# Fitting a minibinder to a sulfotransferase surface

On this sulfotransferase family protein from Planktotalea frisia, nonpolar side chains lie among charged groups and exposed backbone. A binder has to cover the oily parts while giving new partners to any polar groups it separates from water.

Target sequence: MTPQGRLWKHSTLADIDGIVSTDELAAMFCVTLVRNPWDRAVSYYHWLRAQDFRHPAVTLAKHLEFEPFIRDDNTVKAFRAWPAEAYMRDAAGVEHCAKYIRIEHLEEDIQPLQSHLGFALNVPFANVSKRARDYRIYYNDSLAEFVGTICEIDVLRFEYRF

Starting minibinder, 83 residues: MTKKEKLKEFREELKKILDEYLKDQVKEDIDTGIIAVVLDNDGSRRVIMNTDDGIVIYRYDKKGKFYKKVFKYEDDEEEEEIE

Folding the sequences together gives this model.
Amino acid sequence: MTPQGRLWKHSTLADIDGIVSTDELAAMFCVTLVRNPWDRAVSYYHWLRAQDFRHPAVTLAKHLEFEPFIRDDNTVKAFRAWPAEAYMRDAAGVEHCAKYIRIEHLEEDIQPLQSHLGFALNVPFANVSKRARDYRIYYNDSLAEFVGTICEIDVLRFEYRF
Amino acid sequence: MTKKEKLKEFREELKKILDEYLKDQVKEDIDTGIIAVVLDNDGSRRVIMNTDDGIVIYRYDKKGKFYKKVFKYEDDEEEEEIE
């Protein structure tokens, strides 16, 4: 029971099967944005608390402080199930991503997409240092280690550090 | 309008859409990444994006015709069925 996999803004390449076939995906230049898992966990918590729709994750986030929310078994299952690569798998399980674009390195990581498009994009300023200071206040050492473990796929793949 | 002028208009509109998408993606209170899919240039182009309004397909064909199609998310339209 994962709260995000089929939800609204978080459709996967598997979810769009029937709109775009797996053969078409193989010919496409697919990208997605990723962010630091510790940052993402804080963003996810606050986003859920702002929602008005019914979902177990929304209820959980509204009733718990950050640390007990993250340590809840249902949150752990969701984070283990939904690393960035899981969103980029088609209905046959084949991964389609020409570039995972890290928001912390956006100007660098957007360059393959700009080359494919044939024009430049206006790269927003992400203020990575401020983001790091802002999310770190939610953690003690134990919780930071815990999130690094349950998000280890993204941590290792994208070489993120707390 | 010539074919070249129509392609330039499509590129300008696509740039505007993608620039706004990137600005949204660096906001602090947004959850996990939205998928952006860009089709190779074989005489037509498609861009498929997860947006707040749904899955959006933008298409520019070889004849210079521009299409936009929105597939609404089920949760936005059928929240009661998910209960």
């Amino acid at each position: 029971m994962t709260p995000q996999g089929r939800l609204w803004k978080h459709s996967t390449l598997a979810d769009i099967d029937g709109i775009v076939s797996t053969d078409e995906l193989a010919a496409m230049f697919c990208v997605t944005l990723v962010r630091n898992p510790w940052d993402r966990a804080v963003s996810y918590y606050h986003w859920l608390r702002a929602q008005d729709f019914r979902h177990p994750a929304v209820t959980l986030a509204k009733h718990l402080e950050f640390e007990p929310f993250i340590r809840d078994d249902n949150t752990v299952k969701a984070f283990r199930a939904w690393p960035a690569e899981a969103y980029m798998r088609d209905a046959a399980g084949v991964e389609h991503c020409a570039k995972y674009i890290r928001i912390e390195h956006l100007e660098e990581d957007i360059q393959p997409l700009q080359s494919h498009l044939g024009f430049a994009l206006n790269v927003p300023f992400a203020n990575v240092s401020k983001r790091a200071r802002d999310y770190r206040i939610y953690y003690n050492d134990s919780l930071a280690e815990f999130v690094g473990t349950i998000c280890e796929i993204d941590v290792l793949r994208f070489e993120y550090r707390f | 309008m010539t074919k070249k002028e129509k392609l330039k208009e499509f590129r300008e509109e696509l740039k505007k859409i993608l620039d706004e998408y990137l600005k949204d993606q660096v906001k602090e209170d947004i959850d996990t990444g939205i998928i952006a899919v860009v089709l190779d240039n074989d005489g037509s182009r498609r861009v498929i994006m997860n947006t707040d309004d749904g899955i959006v397909i933008y298409r520019y064909d070889k004849k210079g015709k521009f299409y936009k199609k929105v597939f609404k998310y089920e949760d936005d339209e059928e929240e009661e069925e998910i209960e």

Every complex described here is a model, and every binding outcome a prediction drawn from it. Each variant mutates the reference, the best binder so far, which is initially the starting design.

## The helix and the sheet

Together, Q25F, V37R, D40V and F71M are predicted to leave binding about the same. On the binder's first strand, Arg37 rests against target Met28, which valine only grazed. Binder Met71 adds contact with target Leu7, but the pose shifts and a salt bridge to target Lys130 disappears.

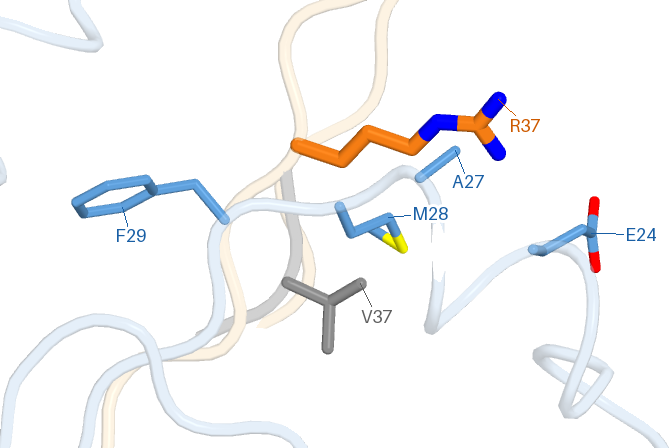
V37R near target Glu24, Ala27, Met28 and Phe29, with the old side chain gray, the new one orange and the target blue. Only one of the repeated predictions is pictured each time, with dashes for its possible hydrogen bonds; the discussion ignores those that don't recur across predictions.

D19L, Y21T and I48F are predicted to diminish binding sharply. Binder Phe48, on the second strand, reaches more nonpolar residues than isoleucine did, yet Leu19 in the helix cannot keep aspartate's hydrogen bonds to target Asn122. Extra packing may not repay lost polar pairing.

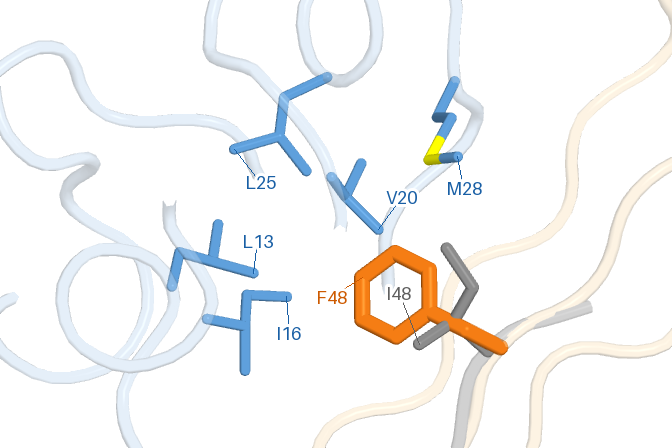
I48F with target Leu13, Ile16, Val20, Leu25 and Met28.

The combination K23P, K27F, N50D and I55P is predicted to diminish binding. Binder Asp50 adds hydrogen bonding to target Ser11, but binder Leu22 loses target Pro124. Proline lacks a backbone NH and may distort the helix or third strand.

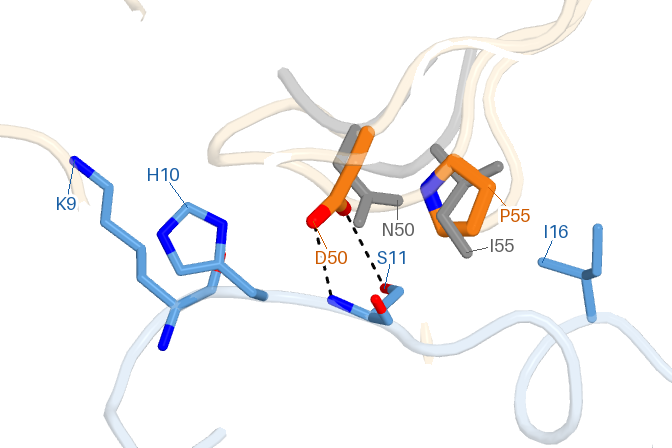
N50D and I55P with target Lys9, His10, Ser11 and Ile16.

Little change in binding is predicted for R11L, R45L, D75E and I82G. In the binder's helix, Leu11 lies against target Phe119 as arginine did, and the other new side chains make no lasting contact.

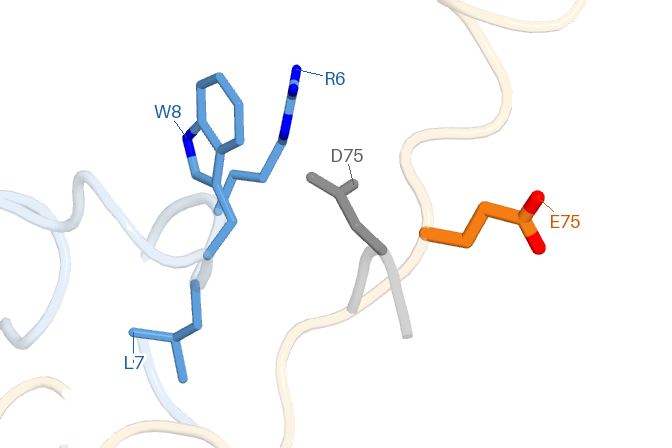
D75E near target Arg6, Leu7 and Trp8.

L22F, N50S and E79P also leave predicted binding essentially level. The binder's Phe22 gains target Ile101 and Leu113 while giving up Pro124, and its shorter Ser50 loses the hydrogen bond to target Ser11. These effects may cancel.

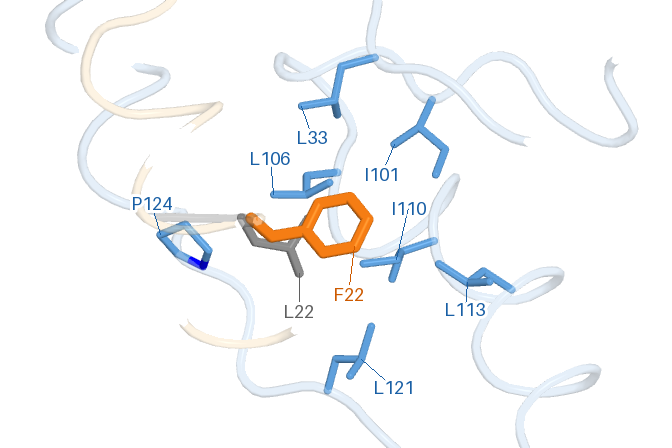
L22F with target Leu33, Ile101, Ile110, Leu113, Leu121 and Pro124.

## The first strand and its approach

I35Q alone has no appreciable predicted effect on binding. Isoleucine only brushed the target here, and glutamine forms a hydrogen bond to target Thr32 through its backbone, which says little for the new side chain.

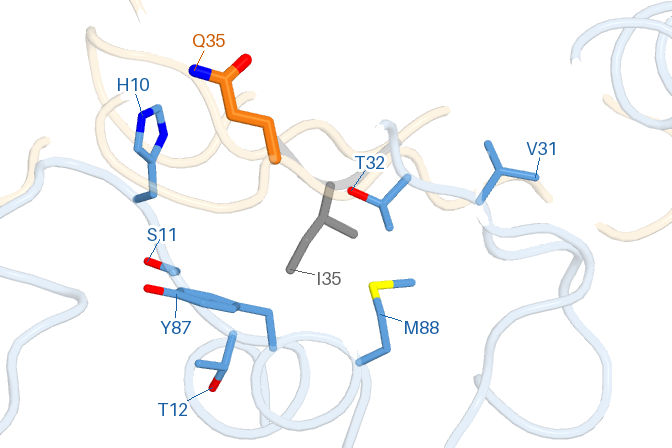
I35Q near target Thr12, Val31, Thr32 and Met88.

With L14E, K23A and Q25I, predicted binding holds steady. In the binder's helix, Glu14 still meets target Phe119, and Ile25 keeps target Leu33 while losing a backbone hydrogen bond to target Arg35. Neither contact seems to demand its original side chain.

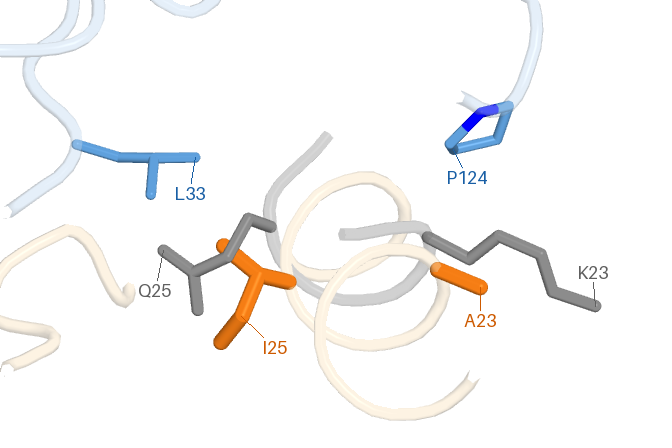
Q25I and K23A with target Leu33 and Pro124.

V37S is predicted to boost binding and becomes the reference. Valine sat loosely beside target Met28, Phe29 and Cys30. In a shifted pose, serine pairs backbone to backbone with target Phe29 and hydrogen-bonds to target His116. Its small size probably lets the strands approach, while its hydroxyl suits the histidine.

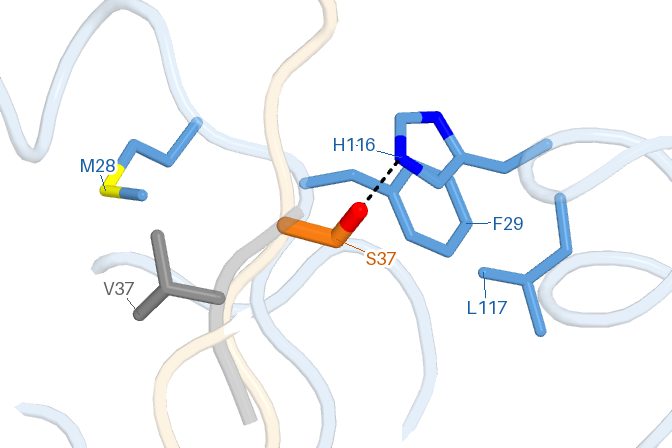
V37S with target Met28, Phe29, His116 and Leu117.

D31P, V38A, E78K and E79N make little difference to predicted binding. In the binder's loop, Pro31 trades aspartate's salt bridge to target Arg40 and hydrogen bond to target Tyr87 for contact with target Arg35, so those polar links appear dispensable. Binder Ala38 still reaches target Met28.

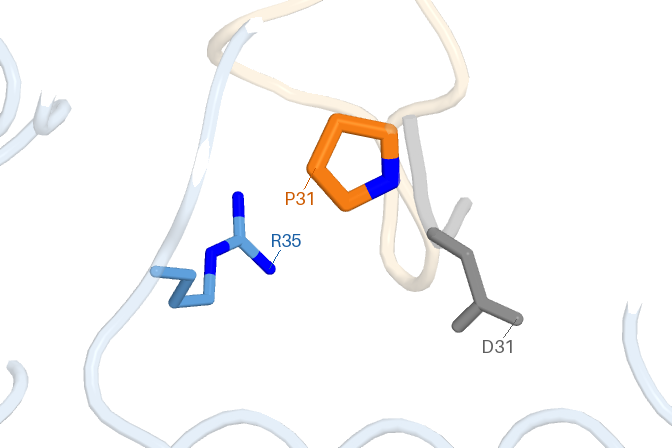
D31P beside target Arg35.

## The helix face and the tail

R11E, K15H, Q25E and E80D are predicted to diminish binding. Binder His15 keeps lysine's hydrogen bond to target Ala120 but drops the one to target Asn122, and the shifted helix loses target Pro124. The helix also becomes more negative, and no single cause can be separated.

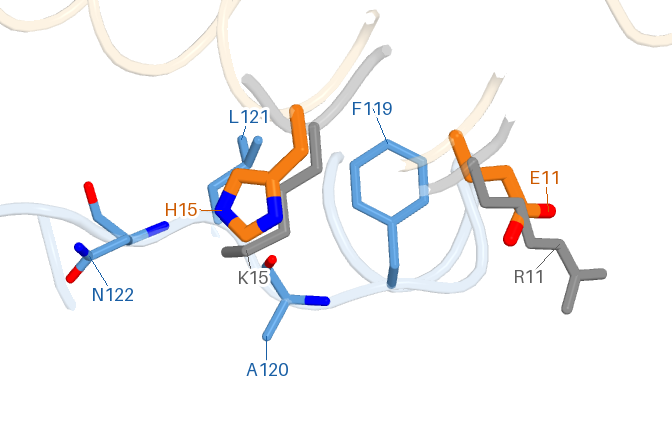
K15H and R11E with target Phe119, Ala120, Leu121 and Asn122.

On its own, L18K is predicted to diminish binding greatly. Leucine lay against target Leu117 and Leu121, and lysine keeps only the latter. As the pose moves, binder Lys15 loses its contacts with target Phe119, Ala120 and Asn122. A charge probably fits poorly in this oily patch and displaces the helix.

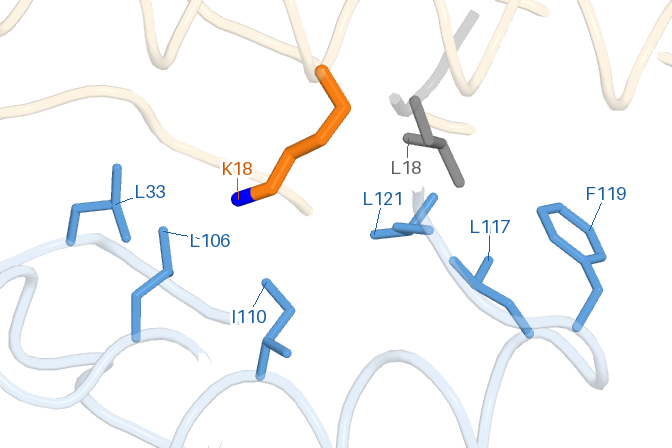
L18K with target Leu33, Leu106, Ile110, Leu117, Phe119 and Leu121.

E79L leaves predicted binding much as it was. Neither glutamate nor leucine makes a lasting target contact from this spot in the binder's tail.

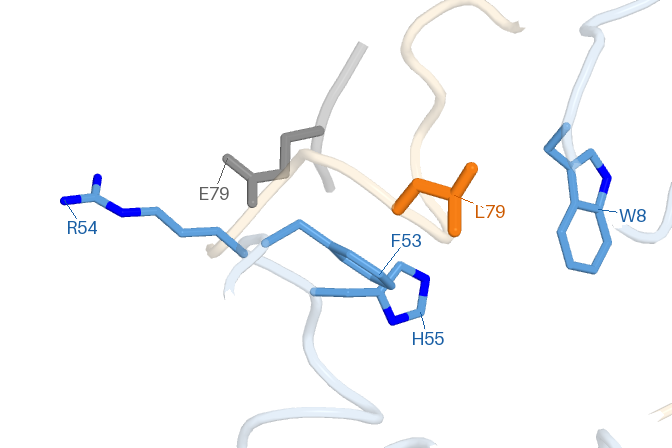
E79L with target Trp8, Phe53, Arg54 and His55.

## Where the strands meet

I35V, A36K, S37K and R46L are predicted to diminish binding steeply. Binder positions 35 and 37 lose their backbone pairing with target Val31 and Phe29, the bonds to target His116 vanish, and Leu46 cannot keep arginine's salt bridge to target Glu24. The adjacent lysines may hold the strands apart.

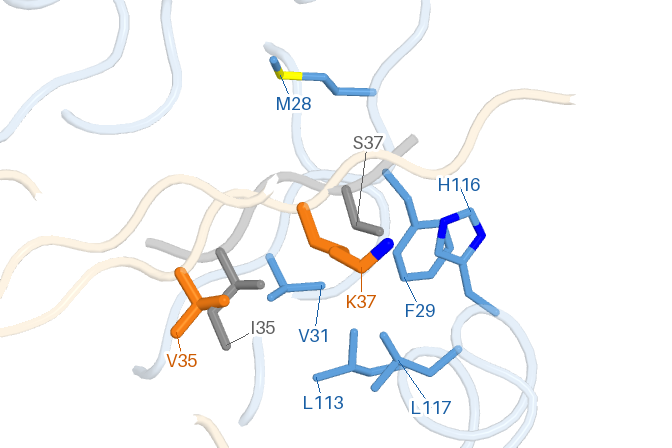
S37K and I35V with target Met28, Phe29, Val31 and His116.

I34E, S37P and F71Q are likewise predicted to diminish binding heavily. Binder Glu34 leaves the pocket of target Thr12, Leu13 and Met88 that isoleucine occupied. Binder Pro37, with neither backbone NH nor hydroxyl, loses serine's hydrogen bonds. Either change could unseat the strand.

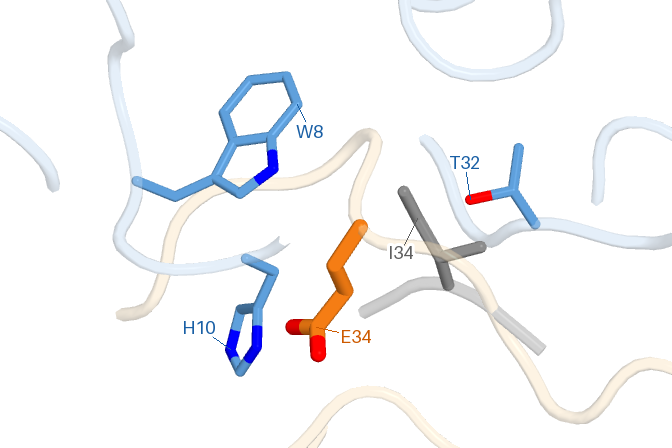
I34E with target Trp8, His10 and Thr32.

The set D19E, D31P, I34F and V38A is predicted to boost binding, and all four mutations are carried forward. Binder Phe34 keeps target Leu13 and Met88 and reaches Ile16 in place of Thr12, while binder Glu19 retains a hydrogen bond to target Asn122's backbone. D31P and V38A appeared earlier without benefit, so fuller nonpolar packing at position 34 is a plausible, though unisolated, explanation.

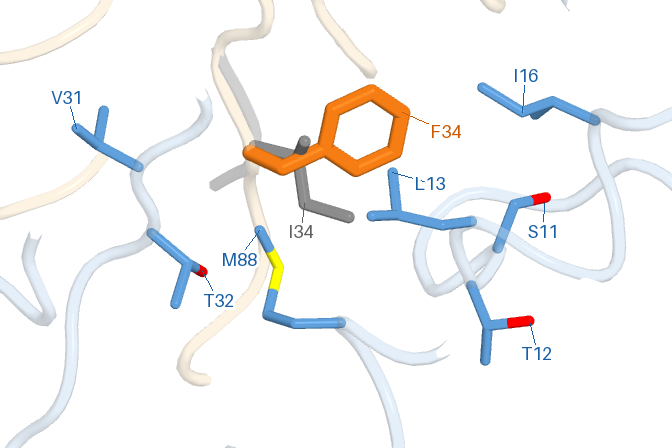
I34F with target Thr12, Leu13, Ile16 and Met88.

## Nonpolar patches and flanking loops

L14F, L18A, I48L and F71L are predicted to diminish binding substantially. Binder Ala18 is too short to keep leucine's hold on target Leu117 and Leu121, and binder Leu48 loses target Met28. Binder Phe14 now reaches target Leu117, apparently without compensating.

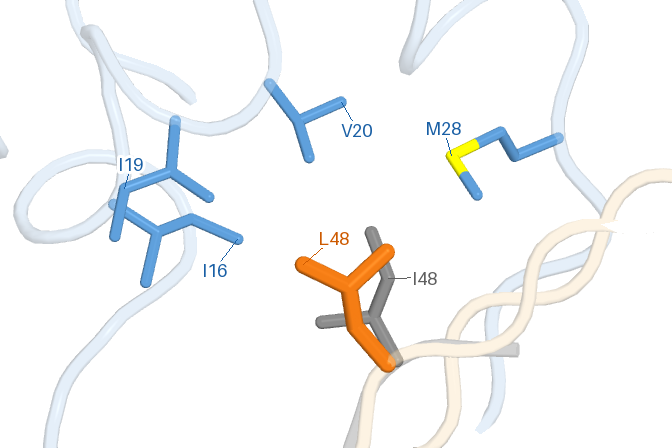
I48L with target Ile16, Ile19, Val20 and Met28.

L22A, I30V, F71Y and D76N are predicted to diminish binding as well. The binder's Ile30 lay against target His10, Tyr44 and Trp47, whereas the shorter valine only skims the histidine. Neutral binder Asn76 also forfeits a salt bridge to target Arg6. Both losses may contribute.

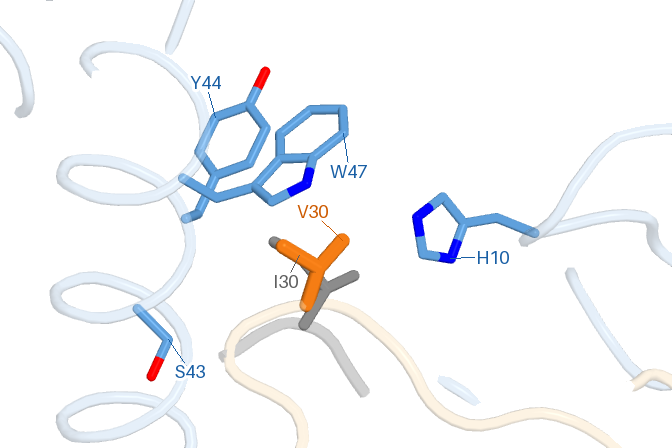
I30V with target His10, Ser43, Tyr44 and Trp47.

R11L, A38I and Y73S are predicted to boost binding, giving a new reference. Binder Ile38 covers target Ala27 as well as Met28. Binder Ser73 exchanges tyrosine's packing on target Leu7, Trp8 and Lys9 for hydrogen bonds to the backbone of target Gly5 and Leu7. Binder Leu11 simply keeps target Phe119, so the other two mutations are likelier contributors.

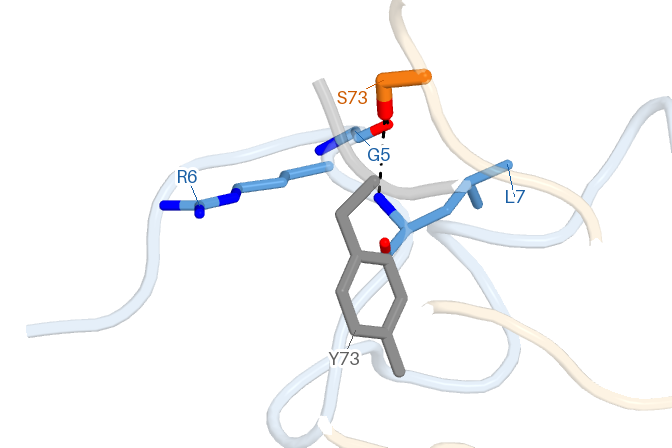
Y73S with target Gly5, Arg6 and Leu7.

## The whole interface

This last variant is the best overall, predicted to bind far better than the start. It carries R11L, D19E, D31P, I34F, V37S, V38I and Y73S.

Final sequence: MTKKEKLKEFLEELKKILEEYLKDQVKEDIPTGFIASILDNDGSRRVIMNTDDGIVIYRYDKKGKFYKKVFKSEDDEEEEEIE

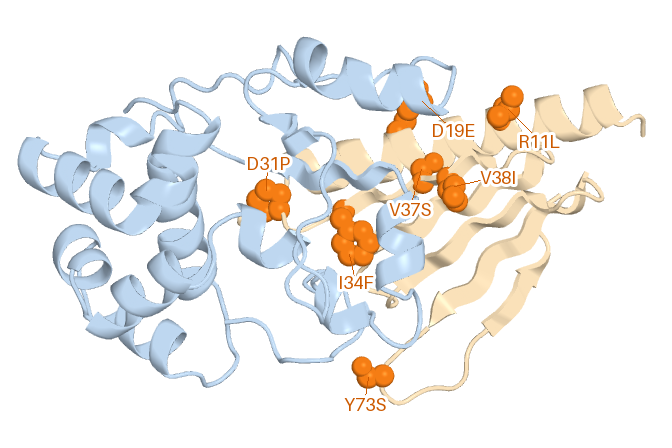
The final complex, with the target pale blue, the binder pale orange and side chains that differ from the start as orange spheres.

The predictions favor a binder strand that pairs through positions 35 and 37 with target Val31 and Phe29, with a small serine at 37 to engage target His116. They also favor leucine at binder position 18, against target Leu117. Single mutations support the choices at 37 and 18.

Grouped mutations suggest the rest: a large nonpolar side chain at binder position 34 for target Leu13, Ile16 and Met88, isoleucines at 30, 38 and 48, and polar residues at 15, 19 and 73 that can bond to target backbone. Binder position 79 tolerates varied chemistry. The predictions argue against a charge or a very short side chain at 18, glutamate at 34, and lysine or proline in place of the binder's Ser37.